# An Fv binder for the immunity protein 35 domain-containing protein of Streptomyces

Target, immunity protein 35 domain-containing protein (possibly one domain of it): MQAASSPVERMLKGRGLFLSVERSDAAEVVYVCVDDGLPGGYPVGYVISSRTGTWSAYARVRPGRIFATDEISSGLESVDEAVRAVVAHARYDDVLTA

Starting design (H: heavy chain, L: light chain, each numbered sequentially): VH: QVQLQESGPGLVKPSETLSLTCTVSGGSIGLGPFDWGWIRQPPGKGLEWIGSIDADLKTYYNPSLKSRVTISVDTSKNQFSLKMNSMTAADTAVYYCAREGAYPDSDSGYKHQRLVDYWGQGTLVTVSS VL: QSALTQPPSVSGAPGQRVAISCTGSSASSAFGNAVHWYQQLPRTAPKLLIYGGDERASGVPDRFSGSQSGTSASLVITGLQPEDEADYFCQSYDSSLRALVFGTGTKVTVL

Structures and effects on binding alike were computed; they are presumably reasonable guesses from a structure prediction model, and none was measured.

## Trial 1: tyrosine in place of L:Asp54

Tyrosine in place of L:Asp54 was expected to weaken binding, so the starting design remained the parent. L:Asp54 sits in CDR-L2, where it formed a salt bridge with target Arg51. The new tyrosine could not be placed with confidence. A likely reason is the lost negative charge: tyrosine is neutral and cannot pair with an arginine in the same way.

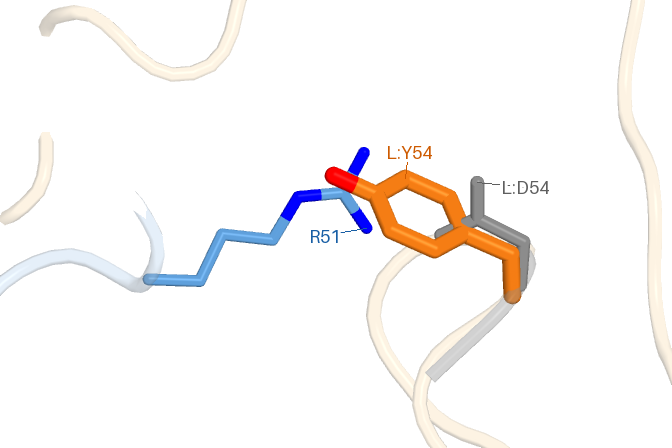
Tyrosine in place of L:Asp54, laid onto the earlier design's pose, with target Arg51 drawn; old side chain gray, new one orange, target blue. In every panel, a dashed line is a polar contact in that particular model; the text counts only contacts that most of the models share.

## Trial 2: leucine in place of H:Ala55

The H:Leu55 variant was predicted to keep the affinity of the parent, and the change was not carried forward. H:Ala55, in CDR-H2, made only marginal contact with target Phe67 and Ala68; leucine still grazed Phe67 but no longer Ala68. Nearby, H:Asp56 lost its packing on Ala68, while H:Leu31 gained contact with target Tyr46 and the backbone of L:Ser58 gained a hydrogen bond to target Asp25. The extra greasy bulk probably found too little surface to matter.

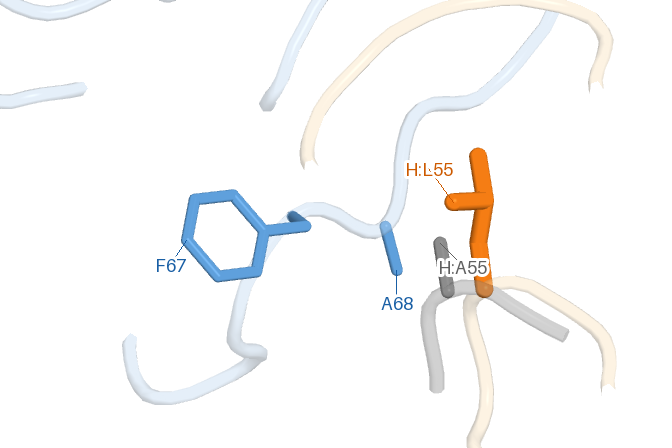
Leucine in place of H:Ala55, with target Phe67 and Ala68 drawn.

## Trial 3: leucine in place of H:Ala55, lysine in place of L:Ser58

Scored leucine at H:55 together with lysine at L:58. Predicted verdict: loss. The parent was unchanged. L:Ser58, in CDR-L2, lightly touched target Asp25, and neither new side chain settled into a confident position. Since leucine at H:55 had looked neutral alone, the lysine is the likelier source of the cost. Its positive charge might have been expected to suit Asp25, but the model showed no such pairing, and the contacts do not say why.

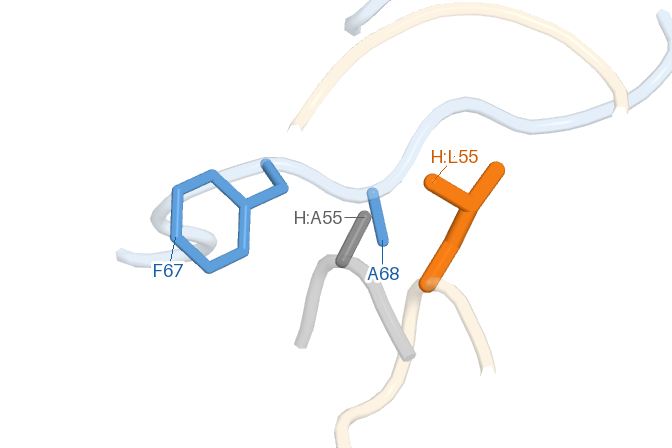
Leucine in place of H:Ala55, from the variant that also carries lysine at L:58, with target Phe67 and Ala68 drawn.

## Trial 4: arginine in place of H:Ser28, proline in place of H:Gly32

The short version for arginine at H:28 with proline at H:32: likely much better binding. Both changes were carried forward into a new parent. In CDR-H1, H:Ser28 had no steady contact with the target, whereas H:Arg28 hydrogen-bonded to the backbone of target Gly40 and Gly41. H:Gly32 had only brushed target Tyr31 and Tyr46; H:Pro32 packed on Tyr46, and its backbone hydrogen-bonded to Tyr31. H:Phe34 also gained contact with target Val29, though H:Asp56 lost its packing on Ala68. The added contacts plausibly explain the gain, but the two changes came together and cannot be credited separately.

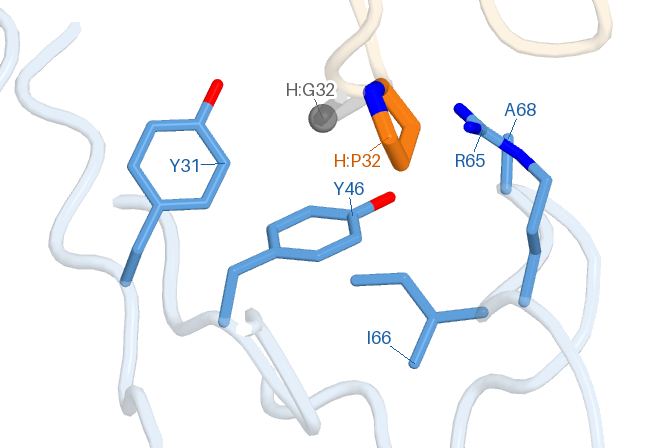
Proline in place of H:Gly32, with target Tyr31, Tyr46, Arg65, Ile66 and Ala68 drawn.

## Trial 5: phenylalanine in place of H:Arg28, aspartate in place of H:Leu31

Phenylalanine in place of H:Arg28 with aspartate in place of H:Leu31 was expected to weaken binding greatly, and the parent stood. H:Phe28 gave up the hydrogen bonds to the target's glycines and packed on target Phe67 instead. H:Leu31 had packed on target Tyr31 and Pro43; H:Asp31 kept only Tyr31 and came close to target Glu22. Two negative charges near each other repel, which may account for part of the loss. New contacts by H:Pro32, H:Leu57 and H:Tyr118 evidently did not make up for it.

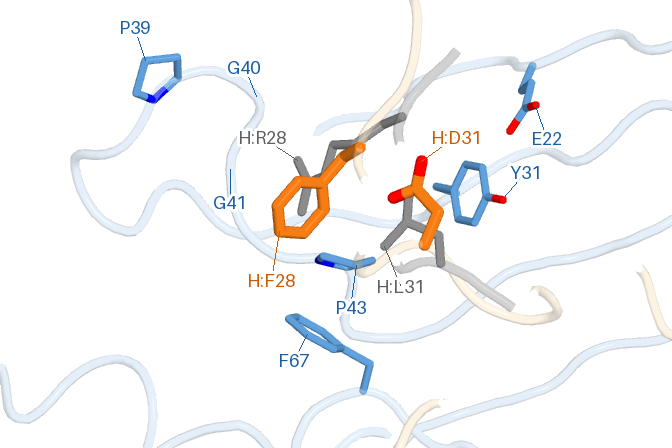
Phenylalanine in place of H:Arg28 and aspartate in place of H:Leu31, with target Glu22, Tyr31, Pro39, Gly40, Gly41, Pro43 and Phe67 drawn.

## Trial 6: lysine in place of H:Tyr103, aspartate in place of H:Tyr118

The variant with H:Lys103 and H:Asp118 was predicted to keep the affinity of the parent, which was retained. H:Tyr103, in CDR-H3, hydrogen-bonded to target Ser24 and packed on Ala26, Ala27 and Ile48; lysine kept only the Ala27 contact. H:Tyr118, in the same loop, had skimmed target Arg23 and Ser24, and aspartate there touched nothing steadily. H:Asp107 gained packing on target Ser50. So much lost contact would suggest a cost, and the contacts do not explain why none was predicted.

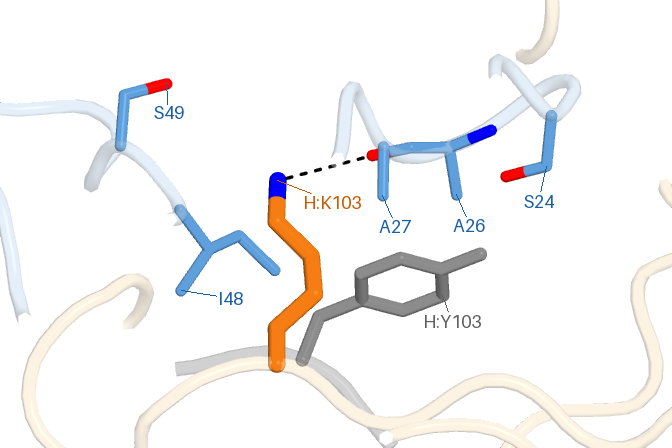
Lysine in place of H:Tyr103, with target Ser24, Ala26, Ala27, Ile48 and Ser49 drawn.

## Trial 7: serine in place of H:Arg28, arginine in place of H:Leu31

Scored serine at H:28 with arginine at H:31. Predicted verdict: neutral. Neither change was kept. H:Ser28 lost the hydrogen bonds to the backbone of target Gly40 and Gly41, presumably because it is too short to reach them. H:Arg31 still packed on target Tyr31 and Pro43, as leucine had. On the light chain, L:Tyr51 and the backbone of L:Ser58 gained hydrogen bonds to target Asp25, which may have helped offset the loss.

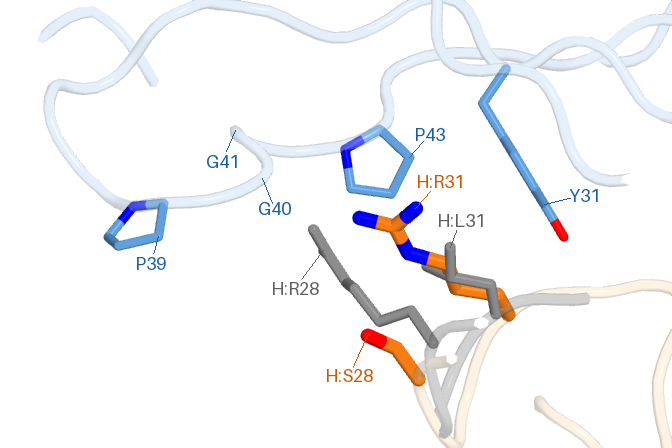
Serine in place of H:Arg28 and arginine in place of H:Leu31, with target Tyr31, Pro39, Gly40, Gly41 and Pro43 drawn.

## Trial 8: isoleucine in place of H:Leu31, leucine in place of H:Tyr103

The short version for isoleucine at H:31 with leucine at H:103: likely much worse binding. The parent did not change. H:Ile31 kept the packing on target Tyr31 and Pro43 and added Phe67. H:Leu103 lost the hydrogen bond to target Ser24 and the contact with Ile48, and only skimmed Ala26 and Ala27. That points towards H:103, but lysine there had lost similar contacts without a predicted penalty, so the size of this drop remains unexplained.

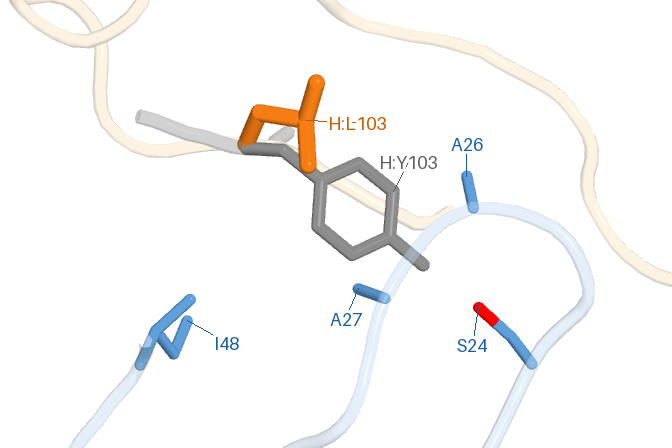
Leucine in place of H:Tyr103, with target Ser24, Ala26, Ala27 and Ile48 drawn.

## Trial 9: isoleucine in place of H:Asp56, histidine in place of H:Arg99

Isoleucine in place of H:Asp56 with histidine in place of H:Arg99 was expected to weaken binding greatly, and both were dropped. H:Asp56, in CDR-H2, had formed a salt bridge with target Arg65; H:Arg99, in CDR-H3, had formed one with target Glu22. Neither replacement could be placed confidently. Isoleucine carries no charge and histidine is at most a weaker positive partner, so two charge pairs were probably lost or weakened at once. This trial cannot divide the blame between them.

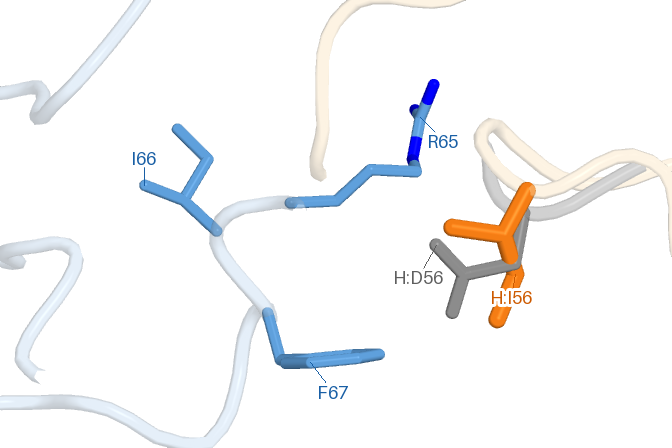
Isoleucine in place of H:Asp56, laid onto the earlier design's pose, with target Arg65, Ile66 and Phe67 drawn.

## Trial 10: valine in place of H:Ala102

The H:Val102 variant was predicted to keep the affinity of the parent, and alanine stayed. This CDR-H3 residue made slight contact with target Ile48 before and after. Valine is only a little larger, apparently not enough to build a real contact.

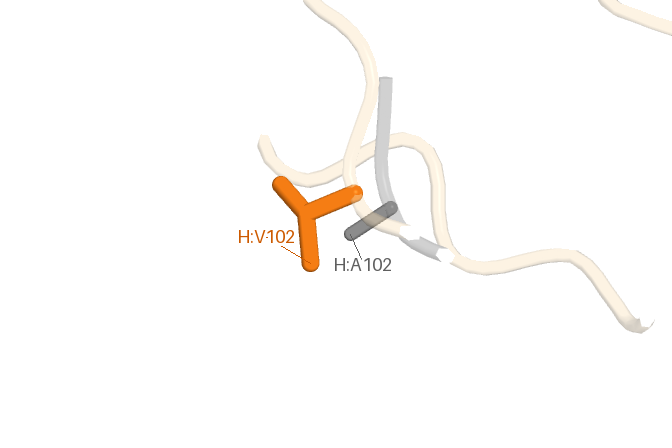
Valine in place of H:Ala102; no target residue is close enough to be drawn.

## Trial 11: threonine in place of H:Arg28, asparagine in place of H:Tyr103

Scored threonine at H:28 with asparagine at H:103. Predicted verdict: loss. The parent held its place. H:Thr28 lost the hydrogen bonds to the target's glycine backbone, and H:Asn103 lost every steady contact that tyrosine had made. The whole pose shifted, and H:Leu115 gained packing on target Ala26. Both new side chains are smaller, so losing two points of contact together may have loosened the fit.

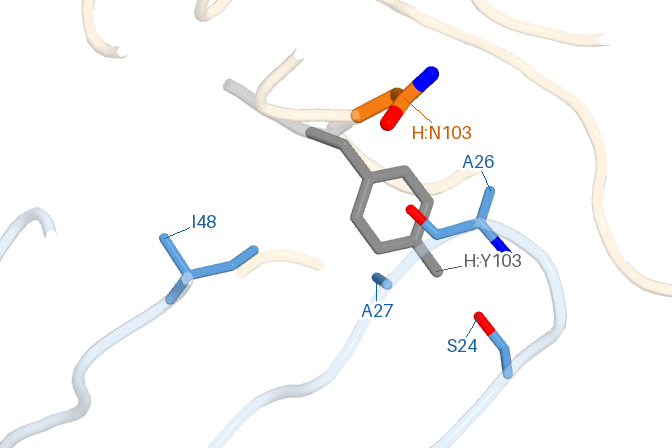
Asparagine in place of H:Tyr103, with target Ser24, Ala26, Ala27 and Ile48 drawn.

## Trial 12: valine in place of H:Ala102, serine in place of H:Gln113

The short version for valine at H:102 with serine at H:113: likely better binding. Both changes entered the new parent. H:Val102 still made only light contact, now with target Ala26, Ala27 and Ile48, and position H:113, also in CDR-H3, touched nothing steadily before or after. H:Tyr103, however, left target Ser24, Ala27 and Ile48 to pack on and hydrogen-bond to target Arg51, and L:Tyr51 gained a hydrogen bond to the backbone of Asp25. Valine alone had looked neutral, so the gain needed serine, alone or in the pair. An indirect effect on the loop is possible, but the contacts do not prove it.

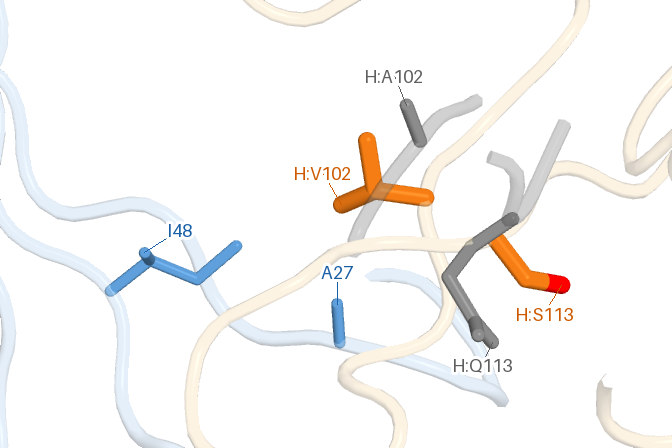
Valine in place of H:Ala102 and serine in place of H:Gln113, with target Ala27 and Ile48 drawn.

## Trial 13: isoleucine in place of H:Pro104

Isoleucine in place of H:Pro104 was expected to improve binding, and it was carried forward. H:Pro104, in CDR-H3, had packed on target Ala27 and Ser50. H:Ile104 packed on Ile48 and Ser50, and its backbone hydrogen-bonded to the backbone of target Arg51. H:Ser106 also gained a hydrogen bond to target Thr52. The likely benefit is greasy contact with Ile48 alongside the added hydrogen bonds.

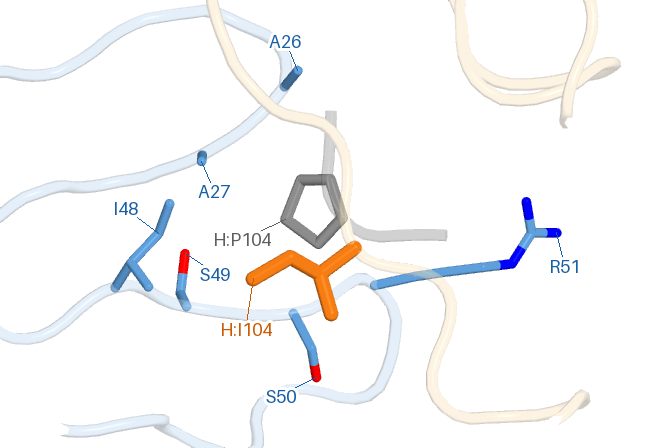
Isoleucine in place of H:Pro104, with target Ala26, Ala27, Ile48, Ser49, Ser50 and Arg51 drawn.

## Trial 14: serine in place of H:Arg99

The H:Ser99 variant was predicted to lose a great deal of affinity for the target, and arginine was kept. H:Arg99 had formed a salt bridge with target Glu22; serine made no steady contact. Contacts from H:Arg28 to Gly41, H:Tyr103 to Ala26 and H:Ser106 to Thr52 also disappeared, while H:Asp117 gained a hydrogen bond to Ser24. With only one residue changed, the loss traces to this position, most plausibly because Glu22 was left without its positive partner.

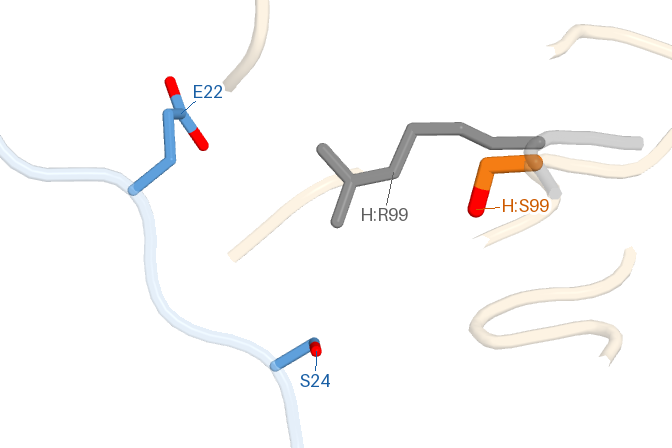
Serine in place of H:Arg99, with target Glu22 and Ser24 drawn.

## Trial 15: glutamine in place of H:Ile104, histidine in place of L:Ala57

Scored glutamine at H:104 with histidine at L:57. Predicted verdict: large loss. The parent was left intact. H:Gln104 kept the contacts of isoleucine and added a hydrogen bond to target Ser56. L:His57, in CDR-L2, kept its packing on target Asp25 and added a hydrogen bond to it. Elsewhere, H:Arg28 lost its hydrogen bond to Gly40 and H:Phe34 its contact with Val29. These small losses hardly explain so large a drop, and the two changes cannot be separated.

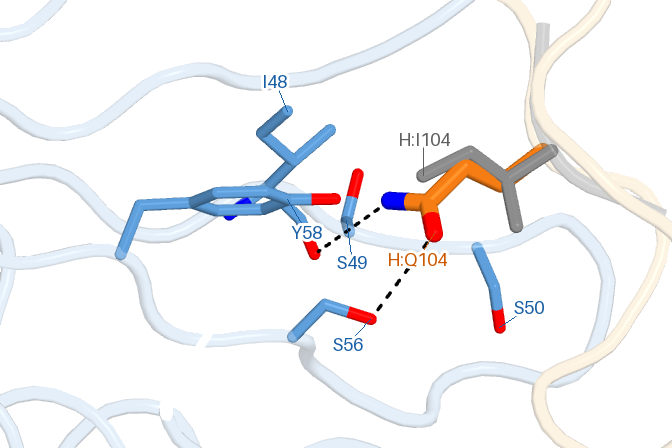
Glutamine in place of H:Ile104, with target Ile48, Ser49, Ser50, Ser56 and Tyr58 drawn.

## The best design

The best design was the parent set in trial 13, with H:Arg28, H:Pro32, H:Val102, H:Ile104 and H:Ser113. It was predicted to bind far better than the starting design.

Best design: VH: QVQLQESGPGLVKPSETLSLTCTVSGGRIGLPPFDWGWIRQPPGKGLEWIGSIDADLKTYYNPSLKSRVTISVDTSKNQFSLKMNSMTAADTAVYYCAREGVYIDSDSGYKHSRLVDYWGQGTLVTVSS VL: QSALTQPPSVSGAPGQRVAISCTGSSASSAFGNAVHWYQQLPRTAPKLLIYGGDERASGVPDRFSGSQSGTSASLVITGLQPEDEADYFCQSYDSSLRALVFGTGTKVTVL

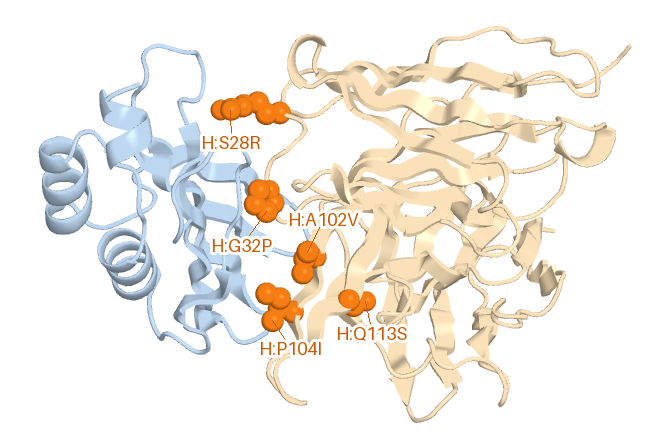
The whole final complex, target pale blue and binder pale orange, with side chains that differ from the start shown as orange spheres.

## What this target wants from a binder

The predictions favored charge pairing at both ends of the site. The clearest case was H:99, which wants arginine opposite target Glu22: serine alone was costly, and histidine appeared in a losing pair. Target Arg51 favored an acid at L:54, where tyrosine did worse. Lysine at L:58 is best avoided, despite the nearby Asp25.

In CDR-H1, arginine at H:28 and proline at H:32 were favored as a pair. Arginine at H:28 was not strictly required, since serine was tolerated alongside arginine at H:31. Position H:31 suited leucine or arginine against target Tyr31 and Pro43; aspartate, close to Glu22, looks unwise, though it was tried only with phenylalanine at H:28.

In CDR-H3, isoleucine at H:104 was favored over proline against target Ile48 and Ser50, while glutamine came only in a losing pair. Tyrosine at H:103 is the safe choice: leucine and asparagine appeared in losing pairs, though lysine passed without penalty beside aspartate at H:118. Serine at H:113 helped in the presence of valine at H:102, without touching the target steadily. Added bulk at H:55 or H:102 alone brought nothing.